# Mutating an antibody Fv against the UPF0237 protein HMPREF0373_02512

The target, UPF0237 protein HMPREF0373_02512 from Bacillota: MRENTMEKTTDKTIITVVGKDTVGIIAKVCTYLASNSINVLDISQTIVQDFFNMMMIVDMSSSAKPFADCVKELEQLGEEIGVKIRCQREEIFDMMHRI

The starting Fv: VH: QVQLPESGPRLVKPSETLSLTCSVSGESNSLSGYIYTWIRQHPGKGLEWIGNIDSSGKTNYSPSLKTRLTISIDTSKNQFYLRLNSATAADTAVYYCARNLAFYPFGLPTESMILVWGQGTTVTVSS VL: DIVMTQSPLSLPVTPGEPASISCRSSQSLLNFLGFYDLDWYLQKPGQSPQLLIYLEDLRASGVPDRFSGSGSGTYFTLKISRVEAEDVGVYYCMQSLESPPTFGQGTKVEIK

A model of the two together, with the target as the first chain:
């Protein structure tokens, strides 16, 4: 009950994009996010030897759609671009132990 | 094109130290952004991961070899090294050095996508 | 350690026909980011291994599209849609979810 009035985890989502570097990956992902009122908090991206990989931290608190719908649509967007896109709640990411 | 030639003695006596060098050549002078790995292949058997090292000197070792194993790097020479103490006949194998990308900002595993392999060097442990 | 089990261990093939190799892990290979940490490597006769597939189904650069990966959980498949003579060698799956990374036993593909 109190969890509903004070979110222990922020409404943050980690978006990871991996695959062959092709034109327009970042633009297409960011366009999807903007169209759904999803604010980007951080982007880290690199391209090495034709491999594209990007991690984004986004704020879903004002999202036009529920998390589950965004996950499905981003995964589909990835298939259309030719990359793999996966989404995780920040709380899952924060439970990871570094070694 | 990057190349990872392995070098070192091809015959090692039992109880002595197996020592190999991997030289990184053919591209950038920087080892940064990569993970460097030793993998071996036993006669008539498959591949076995030994351990890796990054440009800062952080290592991960196979638990089965950890007590005998040292991997080190010299960034000024673009080389990384394998030392396996107390060699036995079971250490006879083809030894490969290999390289993959380091994805530190993303927390991805550091052992995937091994894109560059050396040609391999056969080490025999025998009297 | 995660045990990786390949089937079959020997695969005689006829050029032009499809081929399929399976790999089973002793536990799920799904990582916390939602990817499967499963690679496929080919070691052609007299050569070092080379990466074919990473993260379960992404082809490495220069790998022909007749090679495809699929799977989820604990069961993964490498398919060759039309085998060519240059495809002979030993195929290995490798998991990288847990340290130490571990390989399957290998599947030897040869022309029958």
């Amino acid at each position: 009950m109190r969890e509903n009035t004070m979110e222990k985890t922020t409404d943050k989502t980690i978006i990871t994009v991996v695959g062959k570097d092709t034109v327009g990956i970042i633009a297409k992902v960011c366009t999807y996010l903007a169209s759904n009122s999803i604010n980007v908090l951080d982007i880290s991206q690199t391209i090495v030897q034709d491999f594209f990989n990007m991690m984004m931290i986004v704020d879903m608190s004002s999202s036009a759609k529920p998390f589950a719908d965004c996950v499905k649509e981003l995964e589909q967007l990835g298939e259309e671009i030719g990359v793999k896109i996966r989404c995780q709640r920040e709380e899952i990411f924060d439970m990871m132990h570094r070694i | 094109q990057v190349q990872l030639p392995e070098s070192g003695p091809r015959l090692v006596k039992p109880s002595e130290t197996l020592s190999l060098t991997c030289s990184v050549s053919g591209e950038s002078n920087s080892l940064s952004g990569y993970i460097y790995t030793w993998i071996r292949q036993h006669p008539g058997k498959g591949l076995e991961w030994i351990g890796n090292i990054d440009s800062s000197g952080k290592t991960n070792y196979s638990p089965s070899l950890k007590t005998r194993l040292t991997i080190s790097i010299d960034t000024s020479k673009n080389q990384f090294y394998l030392r396996l103490n107390s060699a036995t006949a079971a250490d006879t194998a083809v030894y490969y050095c290999a390289r993959n990308l380091a994805f530190y900002p993303f927390g991805l595993p550091t052992e995937s996508m091994i894109l560059v392999w050396g040609q391999g060097t056969t080490v025999t442990v025998s009297s | 350690d995660i045990v990786m089990t390949q089937s079959p261990l020997s695969l005689p093939v006829t050029p032009g026909e499809p081929a399929s190799i399976s790999c089973r892990s002793s536990q799920s290979l799904l990582n916390f980011l939602g990817f499967y940490d499963l690679d496929w490597y080919l070691q052609k006769p007299g050569q070092s291994p080379q990466l074919l597939i990473y993260l379960e189904d992404l082809r490495a650069s220069g790998v022909p599209d007749r090679f495809s990966g699929s799977g989820s959980g604990t069961y993964f498949t490498l398919k060759i849609s039309r085998v060519e003579a240059e495809d002979v060698g030993v195929y290995y799956c490798m998991q990288s979810l847990e340290s130490p990374p571990t390989f399957g036993q290998g599947t030897k593909v040869e022309i029958k």

The site was a largely hydrophobic face of the target's strands, flanked by helical F93 and M96. CDR-H3 covered target S44, V48, F51 and N53 to M55. CDR-L1 reached T16, V18, R86 and the helix, while CDR-L2 formed salt bridges with K84.

Binder residues carry a VH or VL label, and all others belong to the target. Numbering is sequential along each chain. All structures and binding effects were predicted by computation, and none was measured.

## 1. VL L33I

VL L33I ranked level with the starting design, which remained the working design. The CDR-L1 leucine had touched M55 and F93. Isoleucine met T16 and R86 instead and made a backbone hydrogen bond to Q88, apparently an even trade.

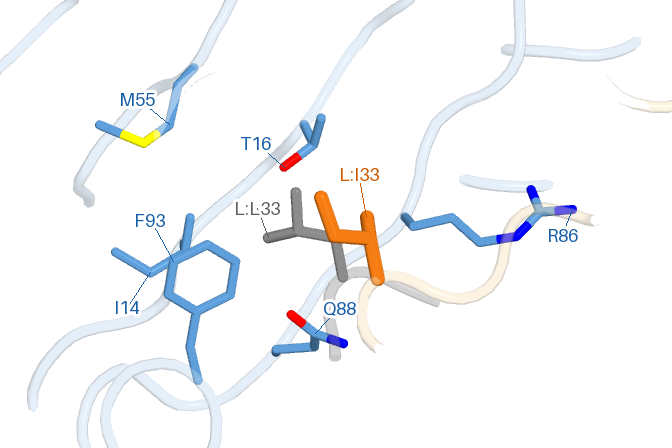
VL L33I near target T16, M55, R86, Q88 and F93, with the old side chain gray, the new one orange and target residues blue. Each close-up shows one of several predicted models, with close polar atoms joined by dashes; the discussion ignores those that don't recur across predictions.

## 2. VH R99K and VL D57P

VH R99K/VL D57P ranked far lower and was dropped. VH R99 had only grazed Q49, whereas VL D57 had formed a salt bridge with K84. Proline cannot supply that charge and restricts the backbone, but the complex could not be modelled reliably, leaving the cause uncertain.

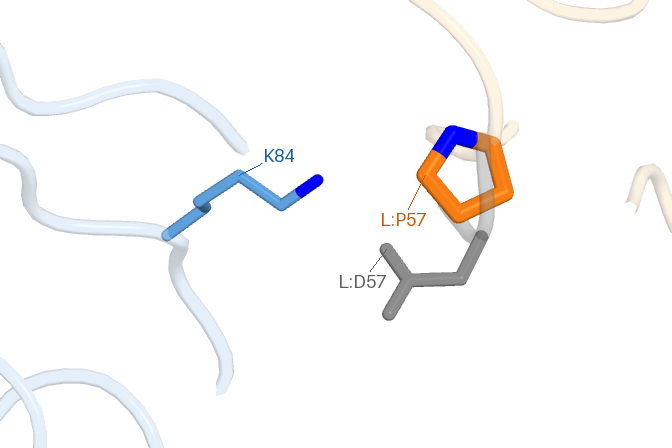
VL D57P beside target K84.

## 3. VH F106W/L108I

VH F106W/L108I was predicted to bind better and became the working design. In CDR-H3, the larger ring kept S44 and M55 while exchanging N53 and M54 for M56 and I57. VH L108 had lacked a lasting contact, but isoleucine reached M55, F93 and H97. Broader hydrophobic coverage may explain the gain, though neither mutation was tested alone.

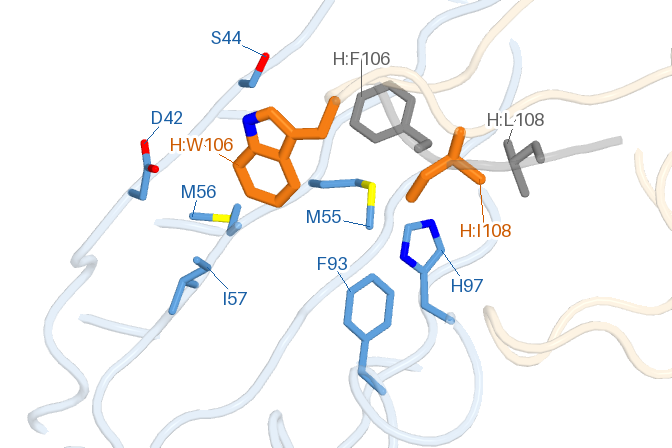
VH F106W/L108I near target S44, M55, I57, F93 and H97, with the old binder laid onto the new pose.

## 4. VH E111L

VH E111L was expected to enhance affinity and was carried forward. The CDR-H3 glutamate had no stable partner, while leucine settled against V18 and N53. Nearby, VH F103 gained S44, Q45 and T46. A nonpolar side chain probably suited the surface around V18 better than an unpaired charge.

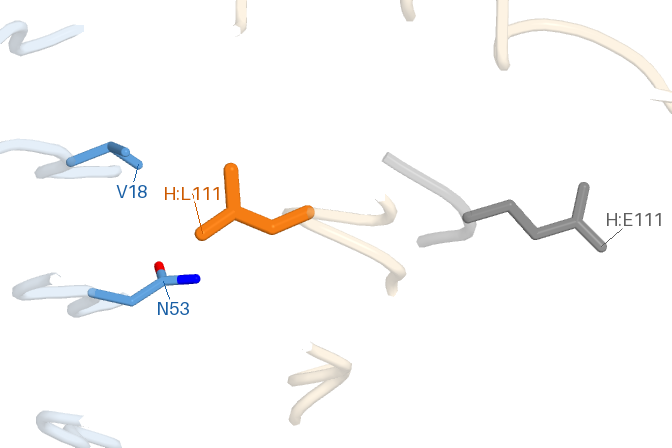
VH E111L near target V18 and N53, with the old binder laid onto the new pose.

## 5. VL L58W

VL L58W was far inferior by the score and was discarded. The CDR-L2 leucine had rested against V18 and K84. Tryptophan kept K84 but left V18 for G82 and V83, and the salt bridge from VL E56 to K84 disappeared. The ring was probably too bulky for the leucine's place.

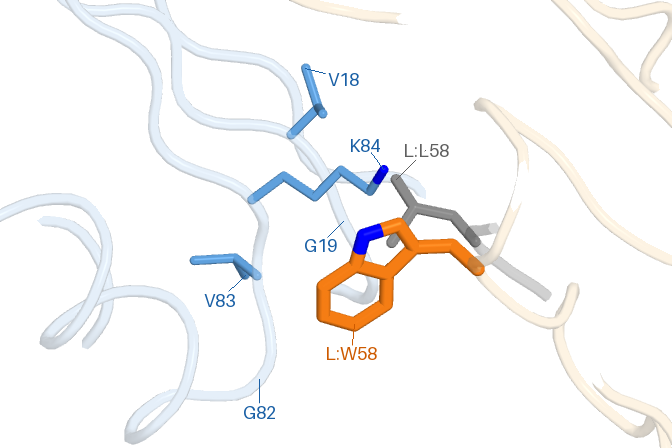
VL L58W among target V18, G82, V83 and K84.

## 6. VH I108E and VL F32L

VH I108E/VL F32L left the ranking essentially unchanged and was not kept. Glutamate gave up M55 and M96, retained F93 and hydrogen-bonded to H97. The CDR-L1 leucine held the phenylalanine's contact with M96 and added H97. These gains may have offset the lost methionine contacts.

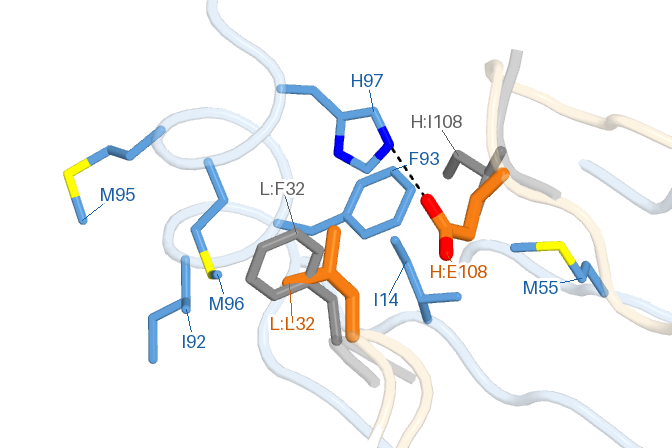
VH I108E and VL F32L near target M55, F93, M96 and H97.

## 7. VH M113G/L115R

VH M113G/L115R was predicted to bind worse, so the working design stood. Both original side chains had leaned against F51. Arginine still did, but glycine lost the contact, and VH L111 slipped off V18. Thinner hydrophobic cover around F51, or a looser CDR-H3, could account for the decline.

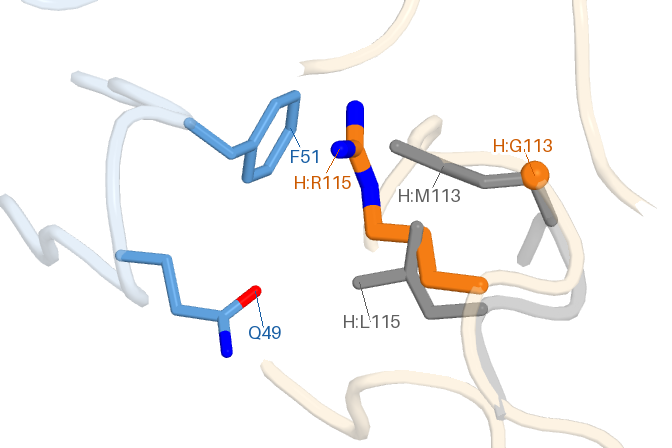
VH M113G/L115R beside target Q49 and F51.

## 8. VH L115R and VL D57Y

VH L115R/VL D57Y was expected to reduce affinity sharply and was set aside. Arginine again preserved the F51 contact. Tyrosine lay against K84 but could not replace the aspartate's salt bridge. That loss was a plausible cause, although the arginine may also have contributed.

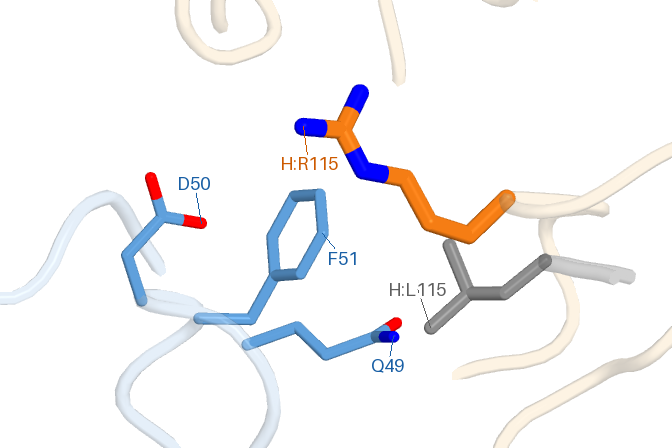
VH L115R near target Q49, D50 and F51.

## 9. VH F103Q

VH F103Q ranked about the same and was not adopted. The CDR-H3 phenylalanine had spanned S44, Q45, T46 and N53, while glutamine touched only V48. The ring's contacts with these polar residues evidently added little.

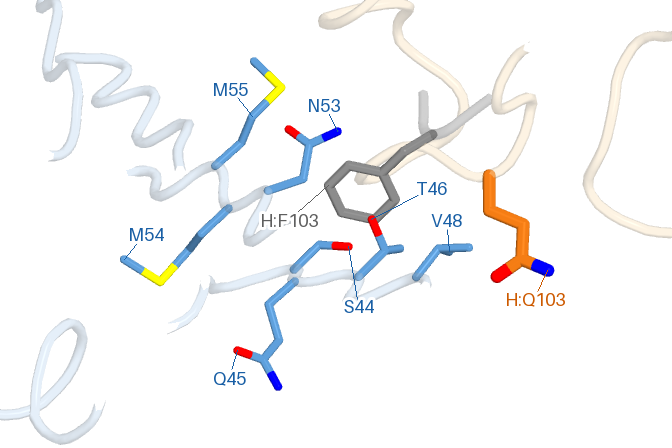
VH F103Q near target S44, Q45, T46, V48 and N53.

## 10. VH T110Y and VL D57E

VH T110Y/VL D57E was inferior by the score and was dropped. Tyrosine touched T16, N53 and M55 but lacked the threonine's hydrogen bond to N53. Glutamate preserved the K84 salt bridge. The missing hydrogen bond may have mattered, though the longer acid could not be excluded as a cause.

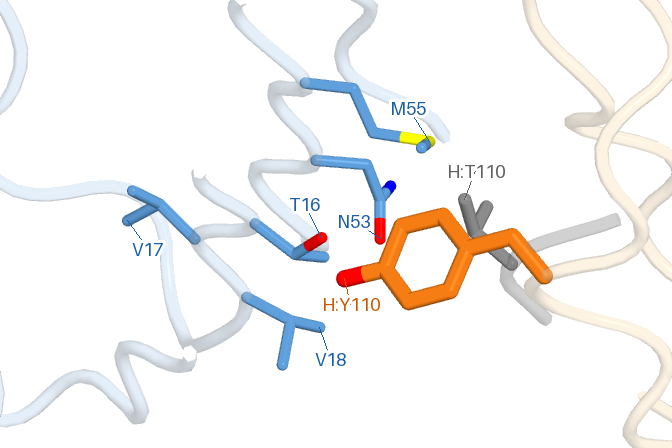
VH T110Y near target T16, N53 and M55.

## 11. VH W106N

VH W106N ranked lower and was not retained. In the working design, tryptophan hydrogen-bonded to D42 and lay across S44, M55, M56, I57 and F93. Asparagine kept only F93, suggesting that this broad patch needed a large hydrophobic side chain.

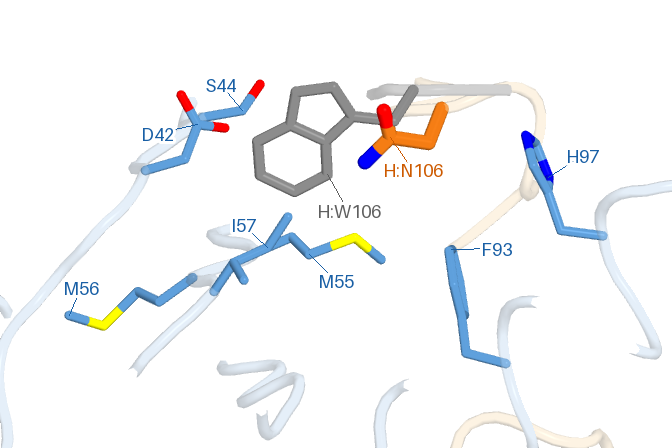
VH W106N near target D42, S44, M55, I57 and F93.

## 12. VH L111P and VL D57W

VH L111P/VL D57W was predicted to bind much worse and was discarded. Proline lost the leucine's contacts with V18 and N53. Tryptophan touched E79 and K84 but formed no salt bridge. Either the altered CDR-H3 or the missing charge could have been responsible.

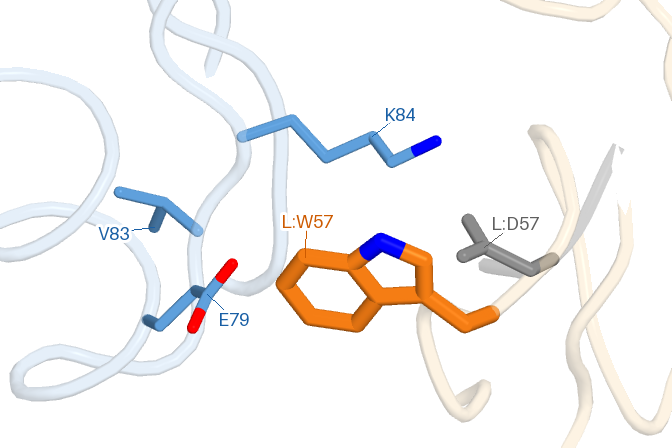
VL D57W near target E79, V83 and K84.

## 13. VH G107L/I108L

VH G107L/I108L ranked far below the working design, which stayed in place. Glycine had just brushed H97, and its replacement found no lasting partner. VH L108 kept M55 and F93 but lost M96, while VH F103 and VH P105 both left S44. CDR-H3 may have depended on glycine's flexibility or small size.

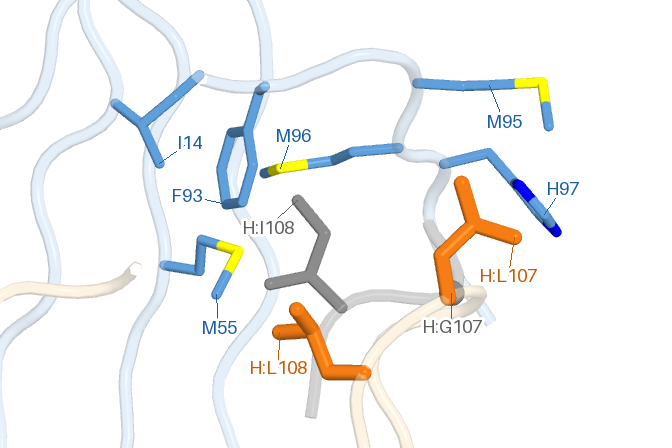
VH G107L/I108L near target M55, F93, M96 and H97.

## 14. VH I108V and VL L33D

VH I108V/VL L33D was expected to reduce affinity greatly and was not kept. The shorter valine held F93 and gained H97 but lost M55 and M96. Aspartate touched T16 without the leucine's backbone hydrogen bond to Q88. Since design 6 had tolerated losing the same methionine contacts, an unpaired charge in CDR-L1 was a reasonable suspect.

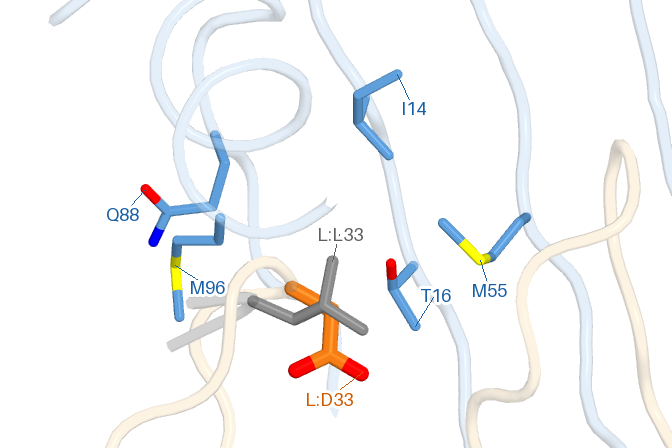
VL L33D near target T16, M55 and Q88.

## 15. VL L58Y

VL L58Y was markedly inferior by the score and was set aside. Tyrosine touched K84 and hydrogen-bonded to its backbone but, like tryptophan, lost V18. Both results suggested that leucine fitted between V18 and K84 in a way large rings could not.

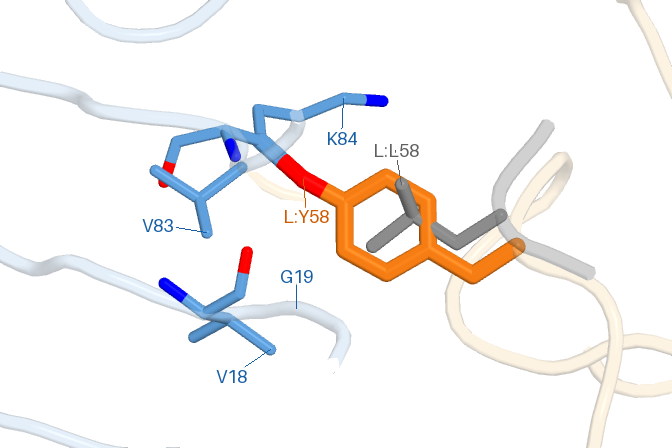
VL L58Y near target V18, V83 and K84.

## 16. VH G107R and VL Y54F

VH G107R/VL Y54F was predicted to bind worse and was dropped. Arginine made no stable contact, and VH L111 lost V18. At the VL framework position, phenylalanine met F51 as tyrosine had. This again hinted at a need for glycine at VH 107, without isolating it.

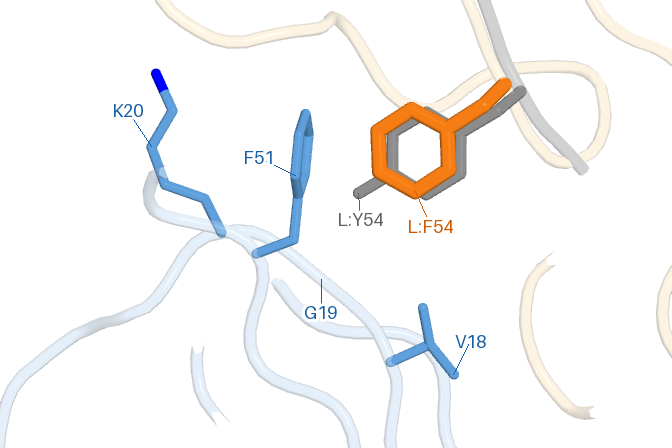
VL Y54F near target V18, K20 and F51.

## 17. VL L55D/S61P

VL L55D/S61P was comparable by the score, leaving the working design unchanged. In CDR-L2, aspartate lost V18 but kept the backbone hydrogen bond to K84. Serine had only skimmed D50, whereas proline rested against D50 and F51, so the two effects may have cancelled.

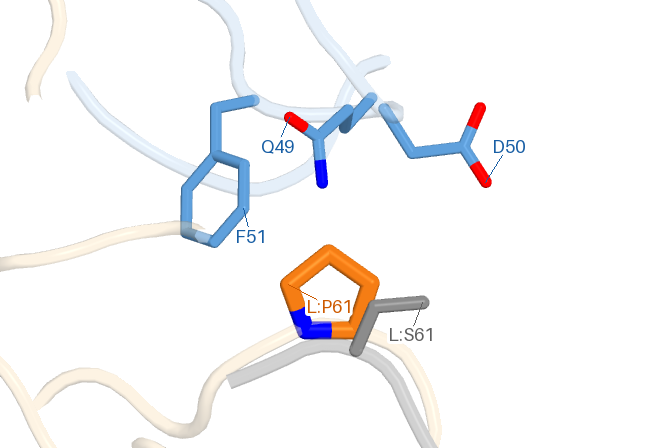
VL S61P beside target Q49, D50 and F51.

## 18. VH P105N/W106F

VH P105N/W106F ranked higher and became the working design. Asparagine kept the proline's contacts with S44 and M55 and added hydrogen bonds to S44 and N53. The restored phenylalanine covered D42, I43, S44, M55 and I57, without the tryptophan's hydrogen bonds to D42 and H97. Pairing polar strand residues while retaining an aromatic anchor probably helped, though the mutations were not separated.

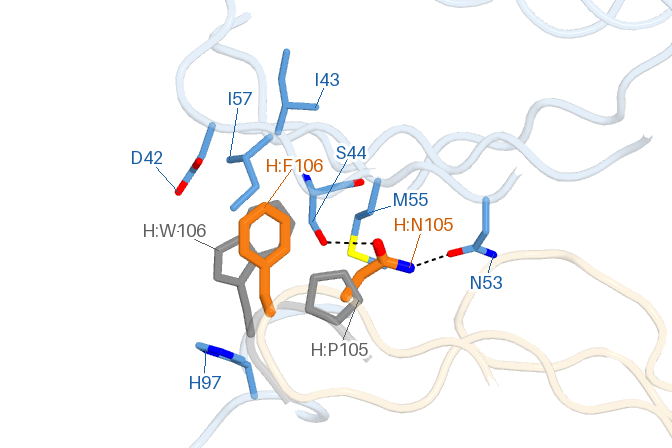
VH P105N/W106F near target D42, I43, S44, N53, M55 and I57.

## The final design

Design 18 was the best overall and was predicted to bind far better than the start, with a confidently modelled interface. It differed only by VH P105N/L108I/E111L.

Final sequence: VH: QVQLPESGPRLVKPSETLSLTCSVSGESNSLSGYIYTWIRQHPGKGLEWIGNIDSSGKTNYSPSLKTRLTISIDTSKNQFYLRLNSATAADTAVYYCARNLAFYNFGIPTLSMILVWGQGTTVTVSS VL: DIVMTQSPLSLPVTPGEPASISCRSSQSLLNFLGFYDLDWYLQKPGQSPQLLIYLEDLRASGVPDRFSGSGSGTYFTLKISRVEAEDVGVYYCMQSLESPPTFGQGTKVEIK

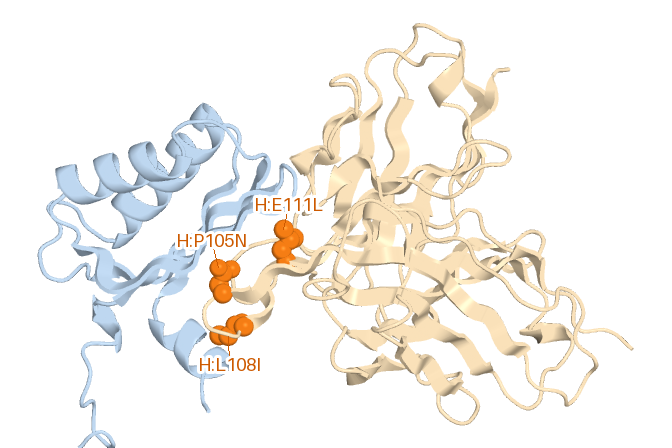
The final complex, with the target pale blue, the binder pale orange and side chains that differ from the start as orange spheres.

## What this target wants from a binder

The predictions favored an aromatic ring at VH 106 over target M55 and I57, with VH N105 and VH T110 hydrogen-bonding to the polar strand residues. Hydrophobic VH L101, VH M113 and VH L115 surrounded F51, while VH I108 met F93. Leucine was preferred to glutamate at VH 111, although it showed no clear target contact in the final model.

On the other side, the models favored VL L58 between V18 and K84, with acidic VL E56 and VL D57 pairing with that lysine. VL F35 covered T16, V18, K84 and R86.

The clearest things to avoid were large rings at VL 58 and a small polar residue at VH 106. Paired mutations also argued, less directly, against removing the VL 57 charge, replacing VH G107, stripping hydrophobic cover from F51 or placing an acid at VL 33.